Interviewer: The target is an enoyl-CoA hydratase/isomerase family protein from Archaeoglobales: MRSLDSCWKDERVKVIVLKGSGGNFSSGADLKQFLDFASGKGSPMEYGLKLHYEVVKKMREIPKPIIAEVRGYAIGAGLGLVTASDYAIASENSVFSCGYILIGLSPDTGTSFFIPRNCGLKRAFELMATGRMFSAKEALEYGIVTEVVPENRLEERVREVVRILVSRPRVAIANLKKLLNSTHSNRIDEHLGLELNLAMISAMTRDFLEGVSAMLKKREPKFHD

The starting minibinder is: GYEDYDLAIEVILVYDDGSRKRMFIFYDAKPNTLYVKVYDATGQDDLSTDNVDGLELLLDLEYVFDDNEPFDFSDNEIFNKVSEL

Here is the predicted structure of the unmutated complex.
């Protein structure tokens, strides 16, 4: 974790994109491994679940935008990575599921935290308790993905959003993500204090001076912090 | 292969100059063992995680767990190798 933190702190890296395997955002679970676990052969499934826990925790701590580019299936842990991302763009053809209930598992990979925050407790219960598949249009309606586009436009749209976010000031983006994460636990007065403090920090950056100068001169800013 | 792993994911790091590093990350949890492989897929935009032939293997780890010892990701060789990229 400490060494990985140093890697993720490279200020030259502005945006992170996650894509699924082989045209799917997340590979389906290997049913043989689940069957082996159920028969007592896969006792270390605990270690895989702990890895999912650590990955989601890290995704929220990284002070950079994480974009999920979703096509095909996003199921189980794959859906969890989508819900833990800051921005999610899905093809119209993508399909989603909290499907672990169908094999007797309770939710993992942060889905029970993020999904109800997107769509409320009643919809979250329906999705998680039934394990049903749901469409990209439904995922958009539920707030689980940010945008849905035709599949032949997905890569282009992701690159457009990447270009927008790469152009944003690093410190202000990091502060924004920290503030949004803090909404889960802060009272309003604590949150306003944090917001004020972080705004003051961002106002001390060279990017703030560039932003103001560019606005006065009616040109596009070039952020470097 | 892809079919032998619990999760296969593609991670793209986008830099301030617009350049990109691209990695394929695979993990697989077996009894008492966690396997992790990371490949450098930079410049191979047409490849997917189902074909790693010819890609540089950046990390190939096998973690064997003691059932009586808590797993600690903070000292994991994976993180040390990733930090060198």

Designer: Every structure and change in binding here is predicted, not measured.

Interviewer: Binder Ser74, in a loop, has no lasting contact with the target. Does the Ser74Asp variant gain or lose predicted affinity?

Designer: Neither; predicted affinity is essentially unchanged. The aspartate finds no partner either, and the starting design remains our reference.

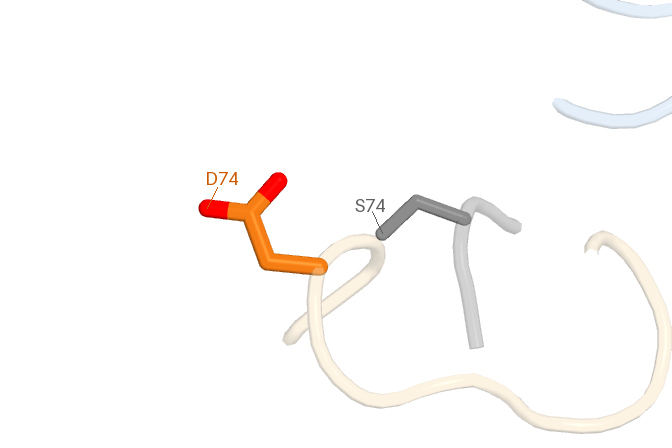
Ser74Asp, with the old side chain (gray) overlaid on the pose of the new (orange); target residues, blue elsewhere, are too distant to appear. In every panel, a dashed line is a polar contact in that particular model; the text counts only contacts that most of the models share.

Interviewer: Binder Ile12 pairs its backbone with target Val17 and rests against Val17 and Lys19, while binder Ser48 grazes target Gly22. Where does Ile12Glu+Ser48Gln land relative to the reference?

Designer: Below it, with no reliable predicted pose. A charged side chain may suit this nonpolar contact poorly, but either mutation could be responsible.

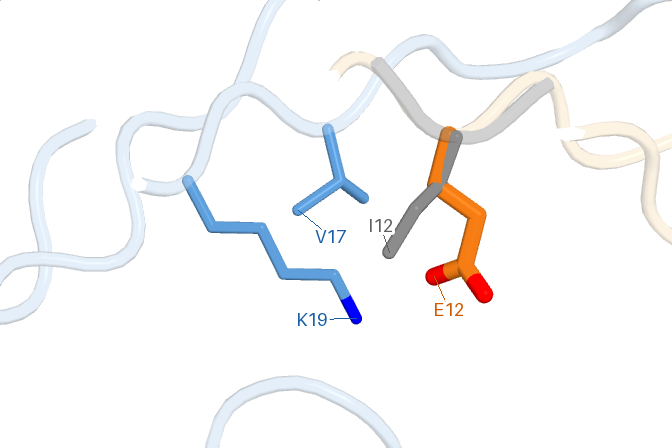
Ile12Glu beside target Val17 and Lys19.

Interviewer: Ile12Thr+Phe79Met replaces the same isoleucine and a helix residue with no consistent target contact. Would it bind any differently?

Designer: Yes, more weakly in the prediction, and its placement is uncertain. Both variants that make position 12 more polar fall short, suggesting that isoleucine's hydrophobic bulk matters, though neither isolates it.

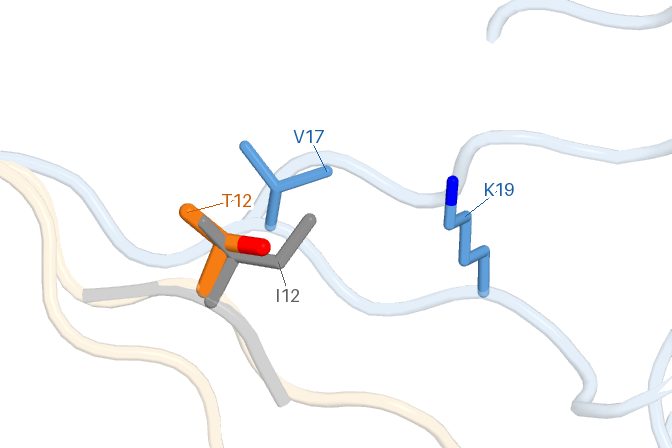
Ile12Thr beside target Val17 and Lys19.

Interviewer: Lys30Met+Asp45Lys changes binder loop residues that lack steady partners on the target. Which way does binding move, if at all?

Designer: Downward: predicted binding deteriorates, and no dependable pose emerges. The contacts don't explain why.

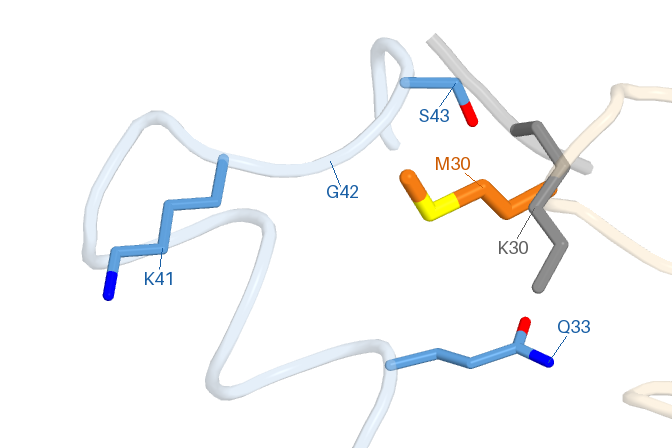
Lys30Met near target Gln33, Lys41, Gly42 and Ser43.

Interviewer: Binder Val14 pairs its backbone with target Lys14 and Val15, and touches Val15, Val162 and Val166. Does Val14Phe gain or lose affinity?

Designer: It gains predicted affinity and becomes the reference. The backbone pairing holds, and the ring lies against target Val15, Val17 and Val162, probably covering this hydrophobic patch more fully. The pose also shifts: binder Leu7 reaches target Leu51, for example, while binder Phe65 leaves target Tyr47.

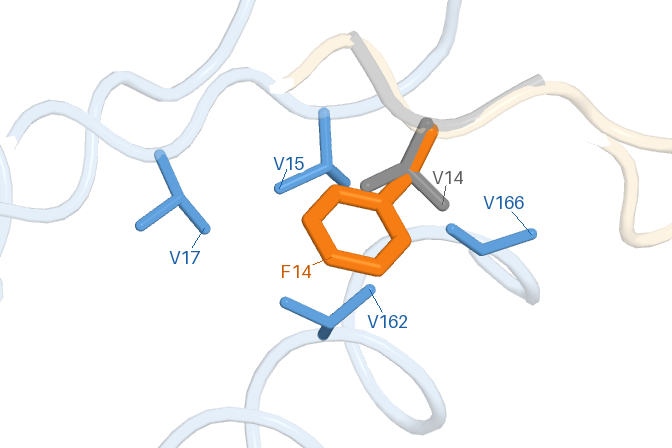
Val14Phe among target Val15, Val17, Val162 and Val166.

Interviewer: Binder Val11 only skims target Ile16, Val17 and Leu18, and binder Ser48 now rests on target Glu155. Where does Val11Leu+Ser48Asp land?

Designer: Above the reference in predicted binding, so both mutations carry forward. Leu11 settles against target Ile16 and Leu18. Asp48 forms salt bridges with target Lys19 and Arg71, despite the nearby negative charges of Glu69 and Glu155, while binder Glu10 loses its bridge to Lys19. Fuller packing, the new charge pairing or both could account for the gain.

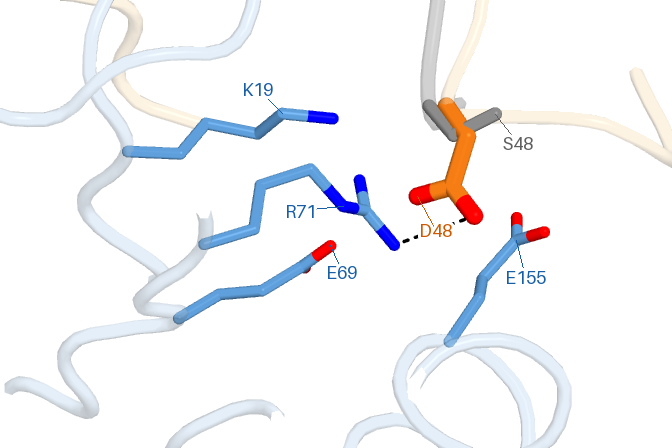
Ser48Asp among target Lys19, Glu69, Arg71 and Glu155.

Interviewer: Binder Leu13 lies against target Val13 and Ile16, and binder Ser83 hydrogen-bonds to target Cys7 and Arg12. Would Leu13Asn+Ser83Asp change binding?

Designer: Yes, it is predicted to bind far more weakly. Asn13 keeps only target Val13, and Asp83 trades those hydrogen bonds for contact with target Arg2. A polar amide probably suits the hydrophobic surface badly, though the lost bonds may also count.

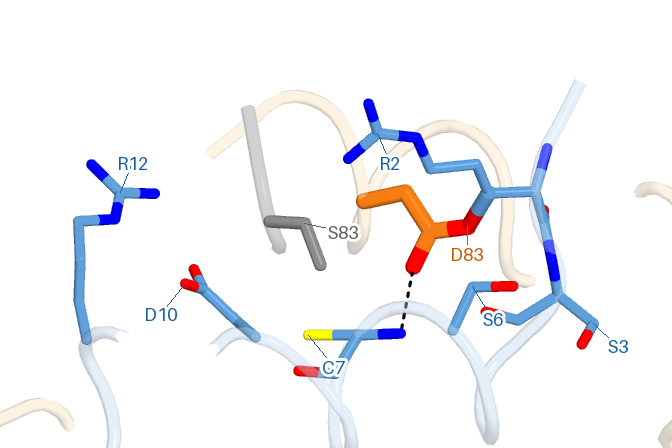
Ser83Asp near target Arg2, Cys7, Asp10 and Arg12.

Interviewer: Asp75, in the binder's helix, makes no sustained target contact. In which direction does Asp75Tyr take binding?

Designer: Sharply upward in the prediction, making this the reference. Tyr75 hydrogen-bonds to the backbone of target Leu51 and nestles against Leu51, Glu54 and Val55. Binder Leu7 moves to target His52, and binder Ile9 picks up target Val55. Tyrosine plausibly suits this target helix by offering both a broad ring and a hydroxyl.

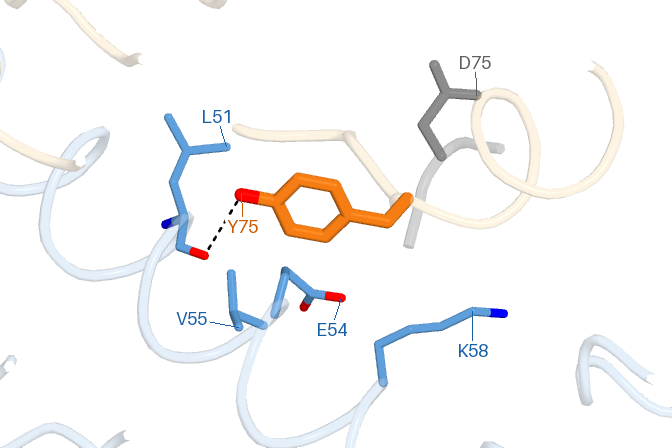
Asp75Tyr beside target Leu51, Glu54, Val55 and Lys58, with the old binder overlaid on the new pose.

Interviewer: Binder Asp48 has those salt bridges to target Lys19 and Arg71. Does Asp48Trp gain or lose affinity?

Designer: It loses a great deal of predicted affinity and cannot be placed reliably. Tryptophan cannot form salt bridges, and its bulk probably fits this charged site poorly.

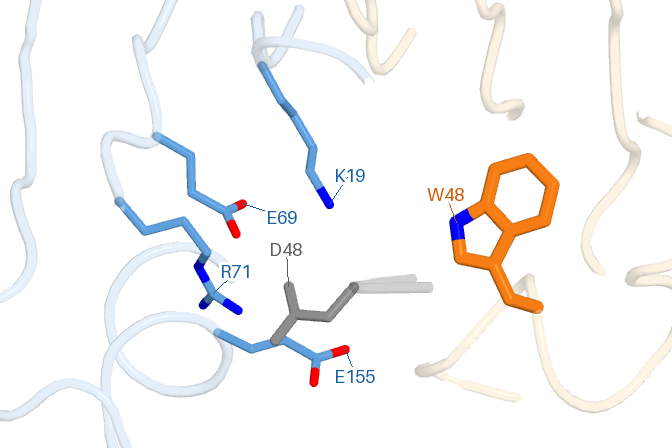
Asp48Trp overlaid on the earlier pose, among target Lys19, Glu69, Arg71 and Glu155.

Interviewer: Binder Tyr75 sits on the target helix, while the terminal Leu85 brushes target Arg12. Where does Tyr75Arg+Leu85Phe land?

Designer: Far below the reference in predicted binding. Neither new residue keeps hold of the target, and the contacts that binder Leu7 and Ile9 gained alongside the tyrosine disappear. Losing Tyr75 is the likelier cause, although the mutations come together.

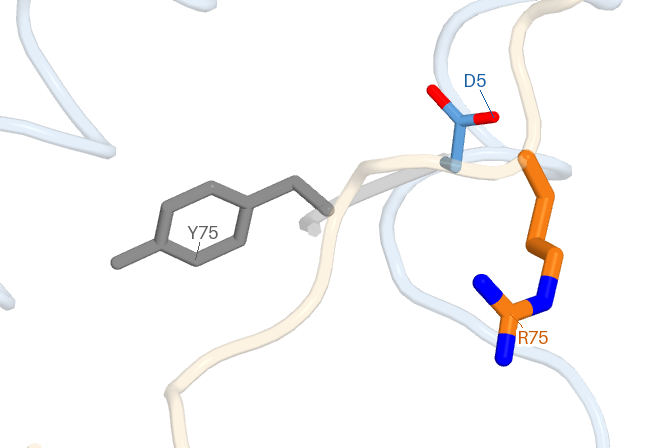
Tyr75Arg near target Asp5, with the old binder overlaid on the new pose.

Interviewer: Binder Leu47, in a loop, hydrogen-bonds through its backbone to target Lys19 and Glu155. Would Leu47Met bind any differently?

Designer: No, essentially no differently as modelled, so leucine stays. Methionine keeps the same bonds, presumably because they depend little on the side chain.

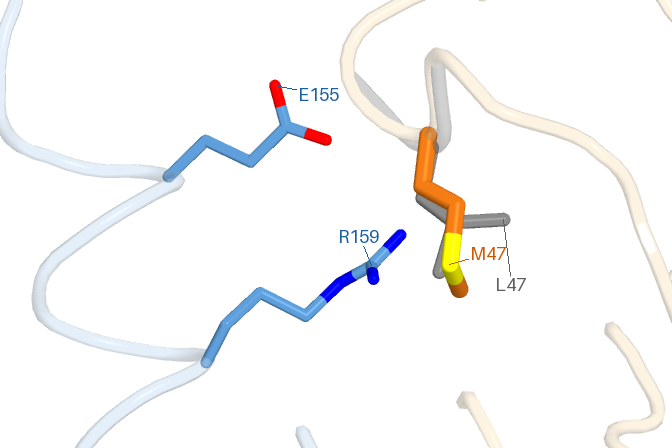
Leu47Met beside target Glu155 and Arg159.

Interviewer: Binder Leu34, in a strand, just reaches target Leu51, and the loop residue Phe71 covers target Tyr47, Lys50, Leu51 and Glu54. Which way does Leu34Asn+Phe71Tyr move binding?

Designer: Steeply downward in the prediction. The pose shifts, Tyr71 retains only target Tyr47, and the binder's first strand loses contacts with target His52 and Val55. Added polarity at either position may unsettle the packing along this helix.

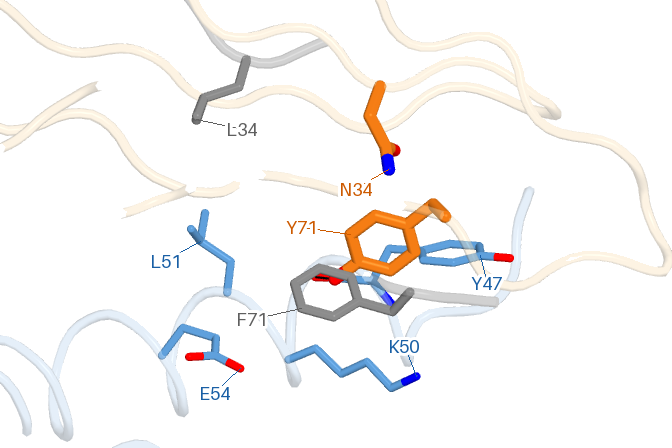
Leu34Asn+Phe71Tyr near target Tyr47, Lys50, Leu51 and Glu54.

Interviewer: Glu3, in the binder's opening loop, has no regular target partner. Does Glu3Tyr gain or lose affinity?

Designer: Neither; computed affinity is about the same, and the reference stands. The tyrosine only grazes target Asp30, apparently too lightly to matter.

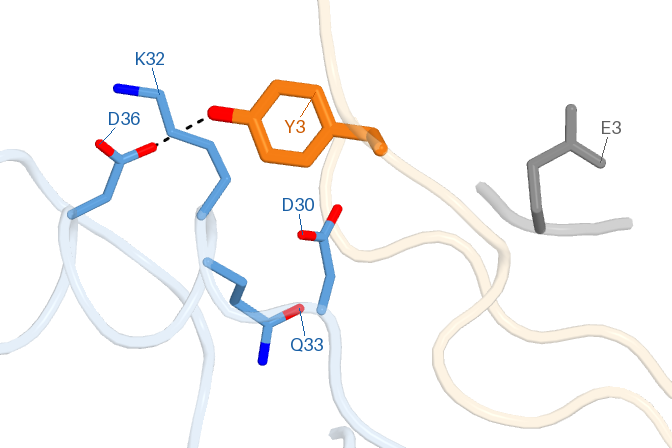
Glu3Tyr near target Asp30, Lys32, Gln33 and Asp36, with the old binder overlaid on the new pose.

Interviewer: Binder Leu11 rests against target Ile16 and Leu18. Where does Leu11Glu land?

Designer: Far below the reference in predicted affinity. Glutamate touches target Ile16 but loses Leu18, and binder Leu7 and Ile9 let go of target His52 and Val55. Placing a charge against hydrophobic side chains is probably costly, since it sheds water without gaining a partner.

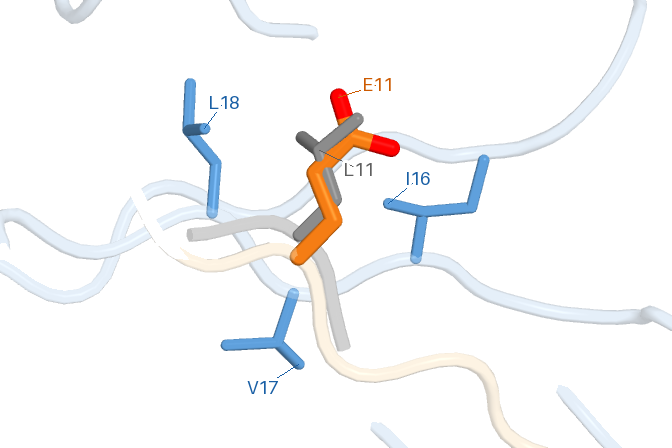
Leu11Glu beside target Ile16, Val17 and Leu18.

Interviewer: Binder Phe14 covers target Val15, Val17 and Val162. Would Phe14Tyr make any difference?

Designer: Essentially none to predicted binding, so phenylalanine stays. Tyrosine keeps the same packing and backbone pairing, suggesting that the ring is what counts. Binder Leu13 loses target Val13, and binder Asp48 its bridge to target Lys19, without evident cost.

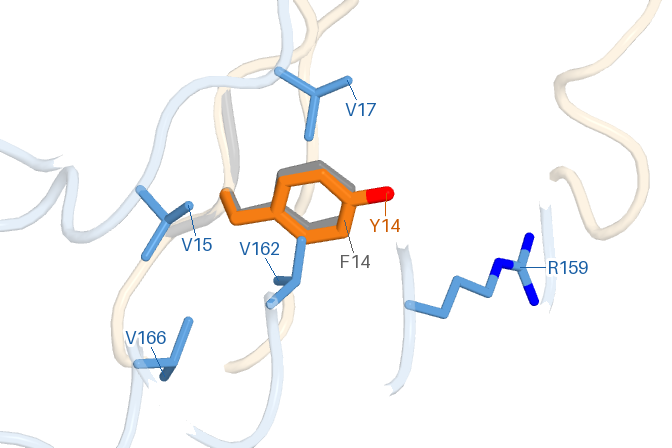
Phe14Tyr among target Val15, Val17, Arg159, Val162 and Val166.

Interviewer: Phe14Val+Asp48Tyr replaces both that ring and the aspartate paired with target Lys19 and Arg71. Which way does binding go?

Designer: Downward: predicted binding deteriorates greatly, leaving no trustworthy pose. Both mutations may contribute, since valine trails phenylalanine at position 14 and another aromatic, tryptophan, fares badly at 48.

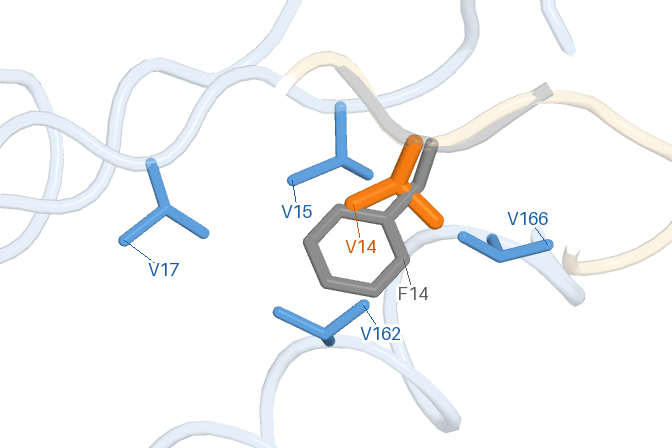
Phe14Val among target Val15, Val17, Val162 and Val166.

Interviewer: Which design is best overall?

Designer: The one carrying Val11Leu+Val14Phe+Ser48Asp+Asp75Tyr. It is predicted to bind far better than the start, with a confidently modelled interface. Its sequence is: GYEDYDLAIELILFYDDGSRKRMFIFYDAKPNTLYVKVYDATGQDDLDTDNVDGLELLLDLEYVFDDNEPFDFSYNEIFNKVSEL

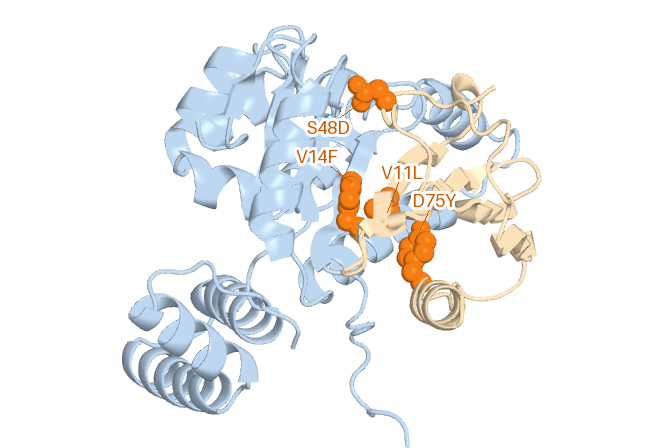
The final complex, with the target pale blue, the binder pale orange and side chains that differ from the start as orange spheres.

Interviewer: What does this target want from a binder?

Designer: The predictions favor a binder strand that pairs backbone to backbone with the target strand from Lys14 to Lys19 and covers its hydrophobic side chains. On the binder, that means leucine at 11, an aromatic ring at 14, and probably isoleucine at 12 and leucine at 13.

Against the target helix around Leu51, they favor tyrosine at binder position 75, the clearest large gain from a single mutation, probably supported by binder Phe71. Beside target Lys19 and Arg71, they favor aspartate at binder position 48, though its benefit over serine is never isolated. The swaps at binder positions 3, 47 and 74 make little difference.

The predictions argue against glutamate at 11, bulky aromatics at 48 and, less certainly, polar residues at 12 and 13, added polarity at 34 or 71, and arginine at 75.